# Nanobody substitutions against a nucleotidyl transferase domain

The target was a polymerase nucleotidyl transferase domain-containing protein from Candidatus Uhrbacteria, possibly one domain of a longer chain. Its site combined hydrophobic helix and strand surfaces with loops and acidic side chains. The binder was a 119-residue nanobody, numbered sequentially rather than by an antibody scheme.

Target sequence: MDRTTVNLQPIIEEYVGDLSRTIAIDGIFLFGSYARGDVRKDSDVDLIVLSEDFSDMNFIERMILLSRARGKGMLEFPADIIGYTPEEFADIEKDSVIMRQAKKEGRFVWKRNNNGA

Starting nanobody: QVQLVESGGGLVQAGGSLRLSCAASGIIDRIRFMGWYRQAPGKERELVAGILSGTDVTYYADSVKGRFTISRDNAKNTVYLQMNSLKPEDTAVYYCAAAKGRYKLTLYWGQGTQVTVSS

This is the structural model for those sequences.
């Protein structure tokens, strides 16, 4: 598979469905080489998953949950998946030069619709 | 597949400092996270501090913020926990932990090092 041209959107939608069995998802934020359009053979898909349900989970518990929820589509990609609450995500650029750059270059590829859907 | 070796624990007076080290060896590709847990007698193991691959993204438990600093030496595959202003409540066995994997994460543990903070 040539990952430099793959459309991630169906894969992200599948992943949201898989995650939603366990936590309520507030958003999925794509960053790194896939967000820049600079994808190589060995590139990871870099994702931040937002959920208020992470407020009761430590960082590694989040990483394990996010890893275990990956279905067939996501398992075709090596991935670096980080979980934050929306509040933590709003504040991460204060404490991380790398995350400040990630927020500038990245974009939401899925967001919960707050009108009840 | 990954071996984690801690060092630097010991006995210290309240207000003192210790520095813990954890060296990773073996098959160390795709380590996504390294950090420190602690377990006091009769309590559950809790995450104290961690650092993500990429070197400047860190996590700290609220109880240690401002007192503990985690850092990494990539050339040595080693993480350090600088513990300042130590309190008796910091007394615990400290375990190095690493999460590794391209697809599924597996958690690896060190053998633990005792930190005792006397009044």

Every structure and every effect on binding below was computed, not measured. Each candidate was made from, and compared with, the best design so far, called the parent sequence.

## 1. R32→I

In CDR1, R32 formed a salt bridge with target D44, hydrogen-bonded to the A79 backbone and lay against D80. Its replacement left the predicted hold neither tighter nor looser, and the parent sequence stayed. I32 touched target M63, while binder R102 picked up D44, possibly compensating.

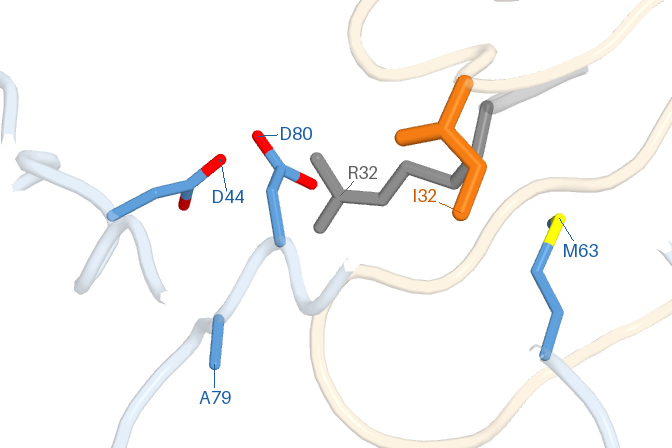
R32→I beside target D44, M63, A79 and D80, with the old side chain gray, the new one orange and target residues blue. The close-ups each come from a single predicted structure, whose polar contacts are dashed; the discussion ignores those that don't recur across predictions.

## 2. F33→D

F33, also in CDR1, rested against target F59, I60 and M63. Aspartate was expected to weaken the complex and was dropped. No reliable pose emerged, but burying a charge among hydrophobic side chains would probably be costly.

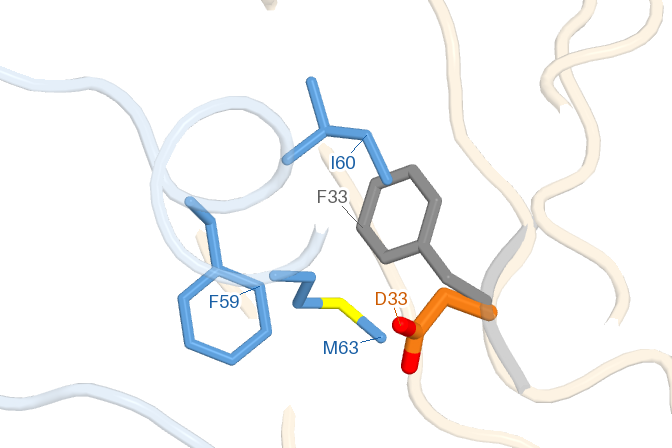
F33→D laid onto the earlier pose, with target F59, I60 and M63.

## 3. R32→Y

Tyrosine replaced the arginine that reached target D44, A79 and D80. The model suggested less avid binding, so R32 stayed. The pose was uncertain; since isoleucine had been tolerated, ring bulk seemed a likelier problem than lost charge.

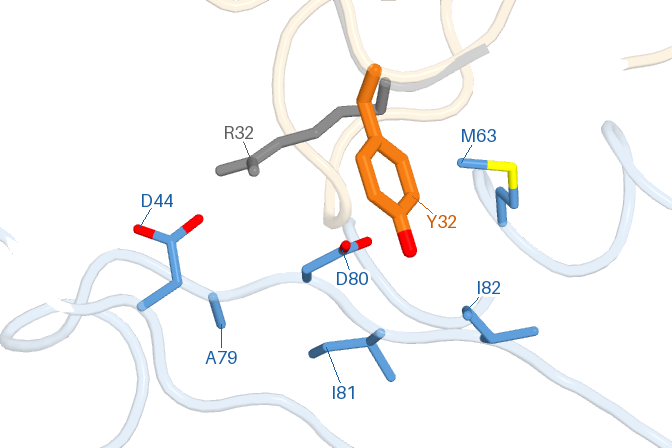
R32→Y laid onto the earlier pose, near target D44, M63, A79 and D80.

## 4. R32→N + Y103→M

This candidate changed R32, the partner of target D44, together with CDR3 residue Y103, which lay against target F77 and P78 and hydrogen-bonded to R70 through its backbone. The pair seemed to hurt predicted binding and was discarded. No dependable pose was found, and neither substitution could be blamed individually.

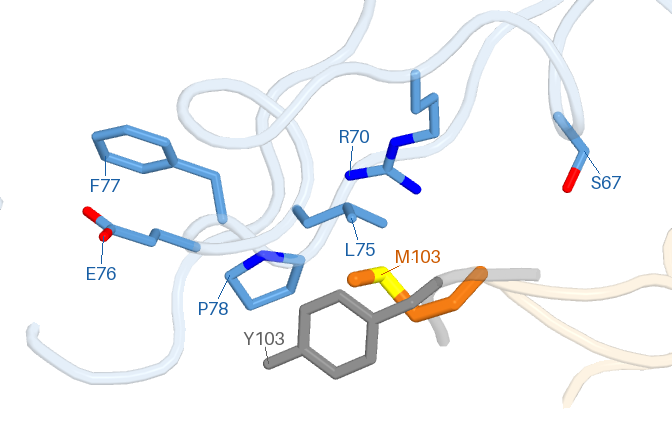
Y103→M with target R70, L75, F77 and P78.

## 5. R32→K + L52→P

R32 bridged to target D44, and L52 in CDR2 touched target F59 and I82. The computed hold was about the same, and the parent sequence stood. K32 kept the A79 backbone bond, touched M63 and paired with D80, while binder R102 took D44. P52 retained only F59. The rearranged salt bridges may have preserved the balance.

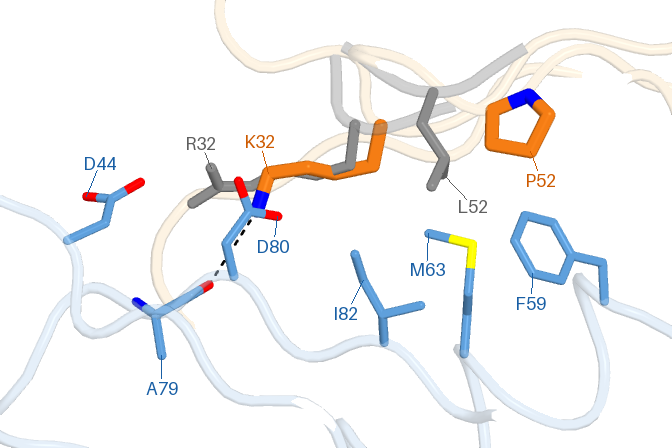
R32→K + L52→P with target D44, F59, M63, A79, D80 and I82.

## 6. L52→I

The leucine against target F59 and I82 became its isomer. This was expected to leave the complex essentially unchanged and was not adopted. The pose was unresolved, though similar size and hydrophobicity could explain the tolerance.

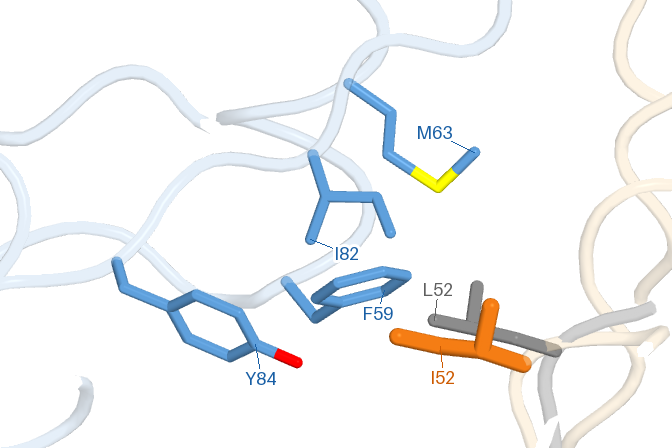
L52→I with target F59, M63, I82 and Y84.

## 7. L105→W

In CDR3, L105 lay against target M63 and S67, with a backbone hydrogen bond to S67. With tryptophan, the binder was predicted to bind less avidly, and leucine stayed. There was no trustworthy pose, but the indole may have been too large for this helix face.

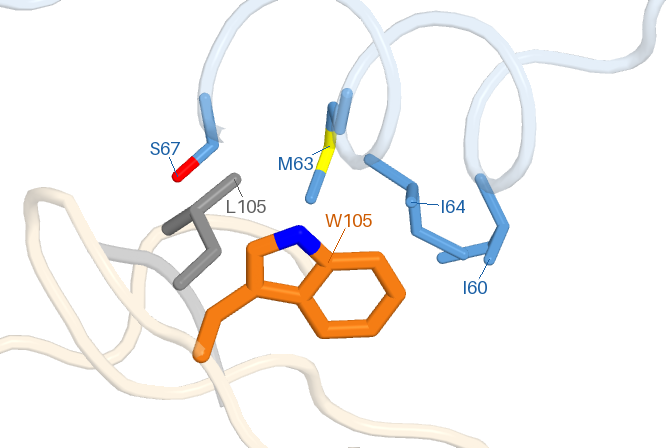
L105→W with target I60, M63, I64 and S67.

## 8. L52→I + Y103→S

L52 touched target F59 and I82, while Y103 covered target F77 and P78. The pair seemed to do nothing to predicted binding and was not kept. No pose was firm enough to explain this, but the ring at 103 appeared dispensable in this background.

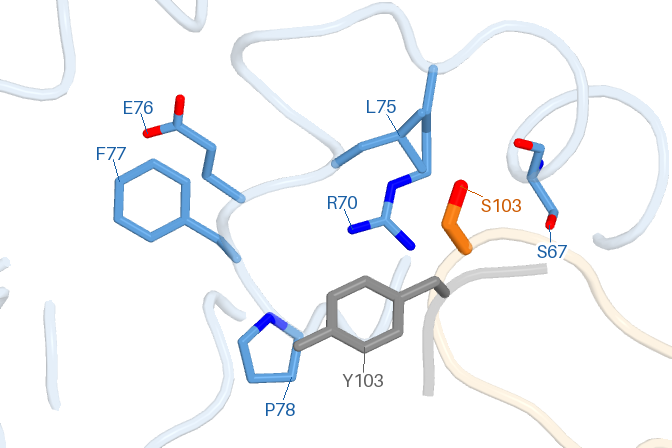
Y103→S laid onto the earlier pose, near target R70, L75, F77 and P78.

## 9. L105→F

Phenylalanine replaced the leucine beside target M63 and S67. The modelled hold was looser, and the parent sequence stood. The pose was again uncertain, but together with tryptophan the result suggested a poor fit for aromatic rings here.

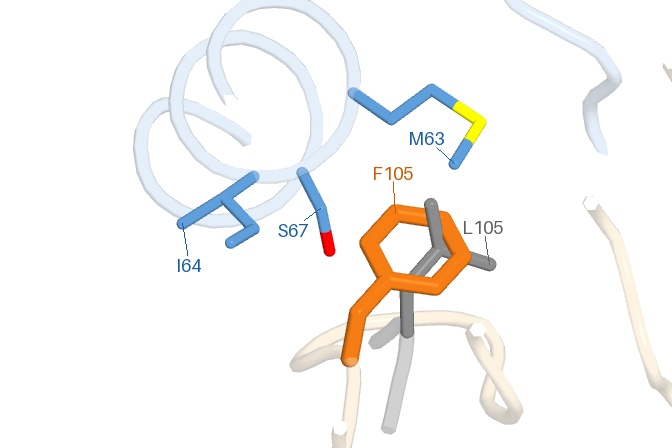
L105→F with target M63, I64 and S67.

## 10. A99→T + L105→M

In CDR3, A99 only grazed target I60, and L105 met target M63 and S67. The combination was expected to weaken the complex and was set aside. Without a credible pose, extra bulk at 99 and a changed shape at 105 both remained possible causes.

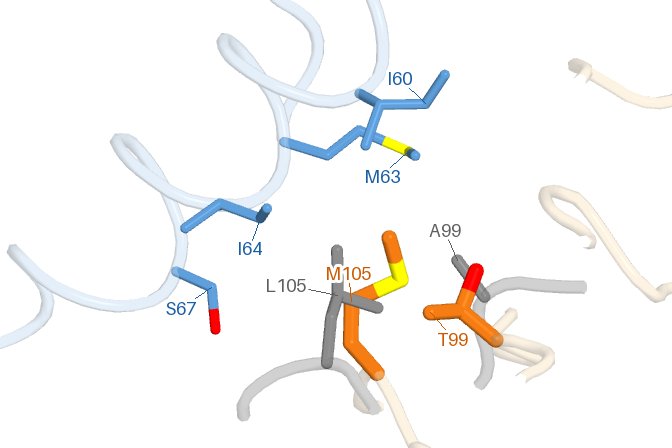
A99→T + L105→M with target I60, M63, I64 and S67.

## 11. T55→V + L107→G

T55 in CDR2 brushed target I98, and L107 in CDR3 rested on target I60. With both substitutions, the binder was predicted to bind far more avidly, and this became the parent sequence.

V55 nestled among target F31, I82, I98 and M99, with its backbone hydrogen-bonded to S96. G107 made no lasting contact. Exchanging threonine's hydroxyl for a methyl plausibly suited that hydrophobic pocket, although the glycine's contribution was not separated.

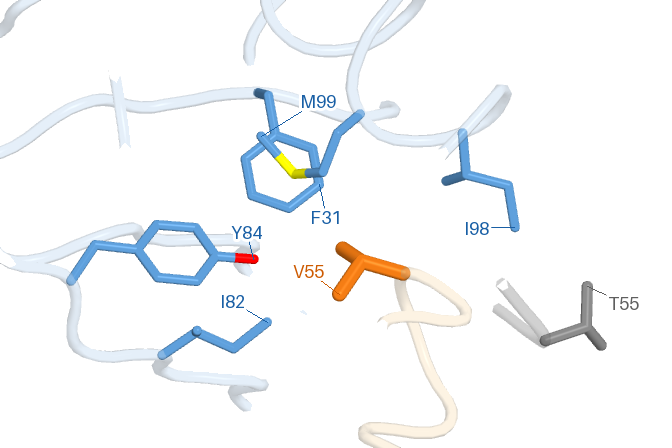
T55→V with the old binder laid onto the new pose, among target F31, I82, Y84, I98 and M99.

## 12. Y103→K

Y103 now lay against target L75, F77 and P78, still bonding to R70 through its backbone. Lysine seemed to hurt predicted binding severely and was rejected. No reliable pose emerged. As serine had been tolerated in an earlier background, a positive charge near this hydrophobic patch and R70 may have mattered more than losing the ring.

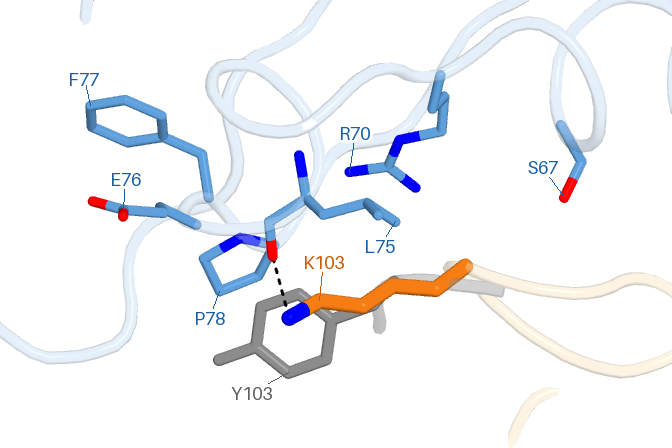
Y103→K with target R70, L75, F77 and P78.

## 13. R30→S + R102→K

R30 in CDR1 bridged to target D44 and hydrogen-bonded to the D42 backbone. R102 in CDR3 touched target P78 and paired backbone to backbone with A79. The computed hold was far looser, so both arginines stayed. The pose was uncertain and the effects inseparable, though the pair may have left the acidic loop poorly served.

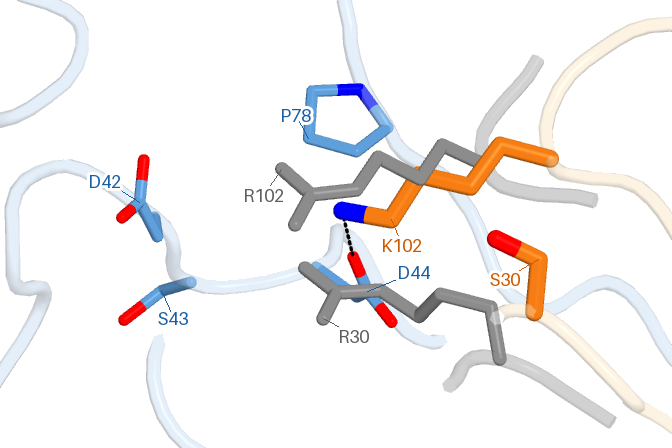
R30→S + R102→K with target D42, S43, D44 and P78.

## 14. R30→Y

Here R30 alone was replaced, removing its bonds to target D42 and D44. Tyrosine was expected to strengthen the complex and was carried forward.

Y30 itself hardly reached D44. Instead, binder R102 gained the D44 salt bridge, a hydrogen bond to the D42 backbone and a backbone bond to target R70. The benefit was probably indirect, with R102 freed to occupy the acidic loop.

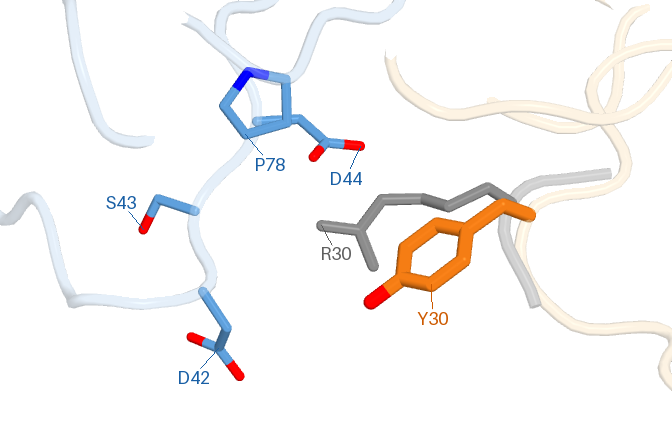
R30→Y with target D42, S43, D44 and P78.

## 15. Y59→E

Binder Y59 in CDR2 lay against target N58 and F59. With glutamate, the binder was predicted to bind far more avidly, giving a new parent sequence.

E59 kept those contacts and added hydrogen bonds to the backbone of target F59 and I60. These residues begin a helix, where exposed amide groups and a partial positive charge favor a carboxylate. Capping that helix likely explained the gain.

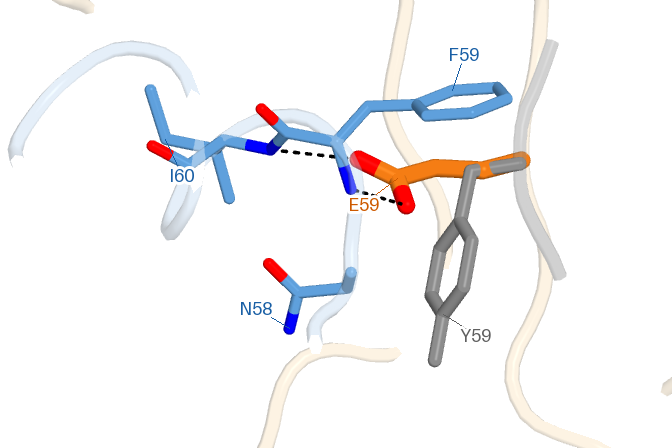
Y59→E with target N58, F59 and I60.

## 16. R32→N + D56→R

R32 now bridged to both target D44 and D80, touched M63 and bonded to the A79 backbone. D56 in CDR2 skimmed target D95, S96 and I98. The pair seemed to hurt predicted binding greatly and was dropped.

N32 kept only a hydrogen bond to D80, R56 stayed peripheral, and binder E59 lost its bond to target I60. Lost salt bridges were a plausible cause, but isoleucine had earlier been tolerated at 32, and R56 could have contributed.

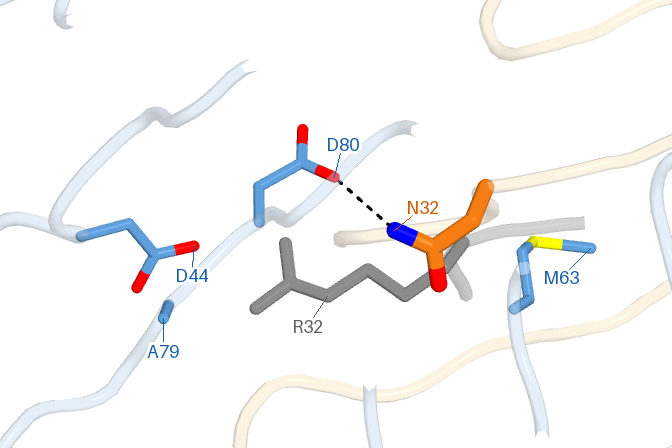
R32→N with target D44, M63, A79 and D80.

## 17. R102→L

R102 engaged target D42 and D44 with its side chain, touched P78, and bonded to R70 and A79 through its backbone. With leucine the modelled hold was far looser, and arginine stayed.

L102 preserved the backbone bonds and lay against D44 and P78, but lost the salt bridge and the D42 bond. Binder E59 also lost its bond to target I60. The acidic loop apparently needed arginine's charged, hydrogen-bonding tip.

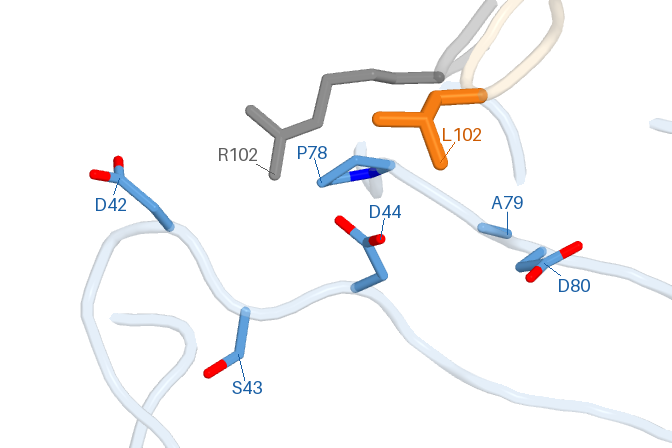
R102→L with target D42, D44, P78, A79 and D80.

## 18. A99→V

Binder A99 made only glancing contact with target I60. Valine was expected to weaken the complex and was not kept. V99 merely brushed I60 and M63, while binder L52 lost target I82, E59 lost its I60 bond and L105 lost its S67 bond. The branched side chain may have nudged the interface out of register.

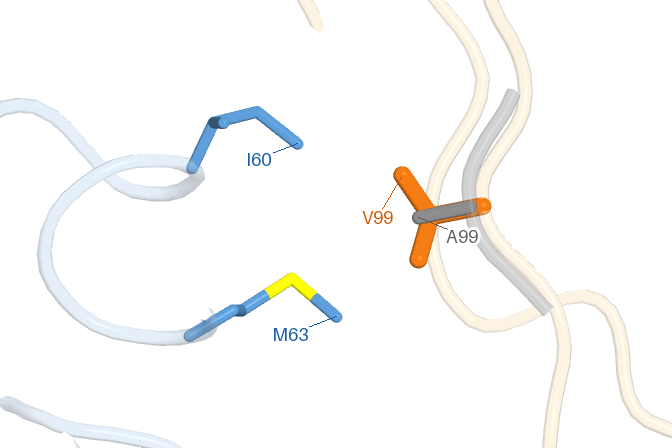
A99→V with target I60 and M63.

## 19. V55→T + E59→Y

This candidate restored two starting residues. V55 sat among target F31, I82, I98 and M99, and E59 bonded to the backbone of target F59 and I60. With both reverted, the binder was predicted to bind far less avidly, and the parent sequence stood.

T55 hydrogen-bonded to target Y84 and S96 but kept only M99 of its hydrophobic contacts, and Y59 lost the helix cap. This fitted the earlier interpretations without isolating position 55.

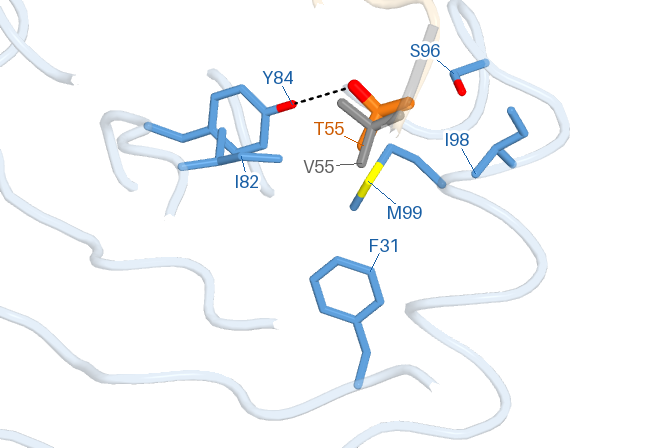
V55→T with target F31, I82, Y84, S96, I98 and M99.

## The final design

The best design was candidate 15, carrying R30→Y + T55→V + Y59→E + L107→G. It had a confidently modelled interface and was predicted to bind far better than the starting nanobody.

Final sequence: QVQLVESGGGLVQAGGSLRLSCAASGIIDYIRFMGWYRQAPGKERELVAGILSGVDVTEYADSVKGRFTISRDNAKNTVYLQMNSLKPEDTAVYYCAAAKGRYKLTGYWGQGTQVTVSS

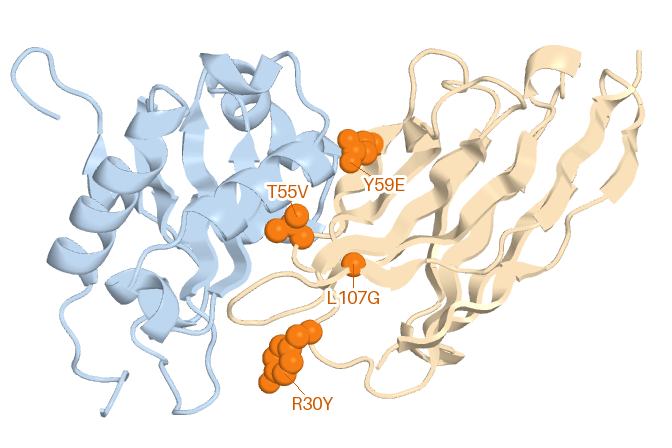
The final complex, with the target pale blue, the binder pale orange and side chains that differ from the start as orange spheres.

## What the target wants from a binder

The predictions favored a carboxylate at binder position 59 to cap the helix at target F59 and I60, and arginine at 102 for the loop at target D42 and D44. Tyrosine was preferred to arginine at 30, apparently leaving that loop to R102. Binder R32 served target D44 and D80, although isoleucine, and lysine alongside P52, were tolerated early on.

Hydrophobic contacts supplied much of the rest. The predictions favored F33 by target I60, L105 against target M63 and S67, and V55 in the pocket of target F31, I82, I98 and M99, though valine's benefit was never separated from that of G107. Binder Y103 covered target L75, F77 and P78 without proving essential, and position 52 was permissive.

The predictions argued against aspartate at 33, lysine at 103, aromatic rings at 32 or 105, leucine at 102 and added bulk at 99. Asparagine at 32 also fared poorly, but was tested only alongside other substitutions.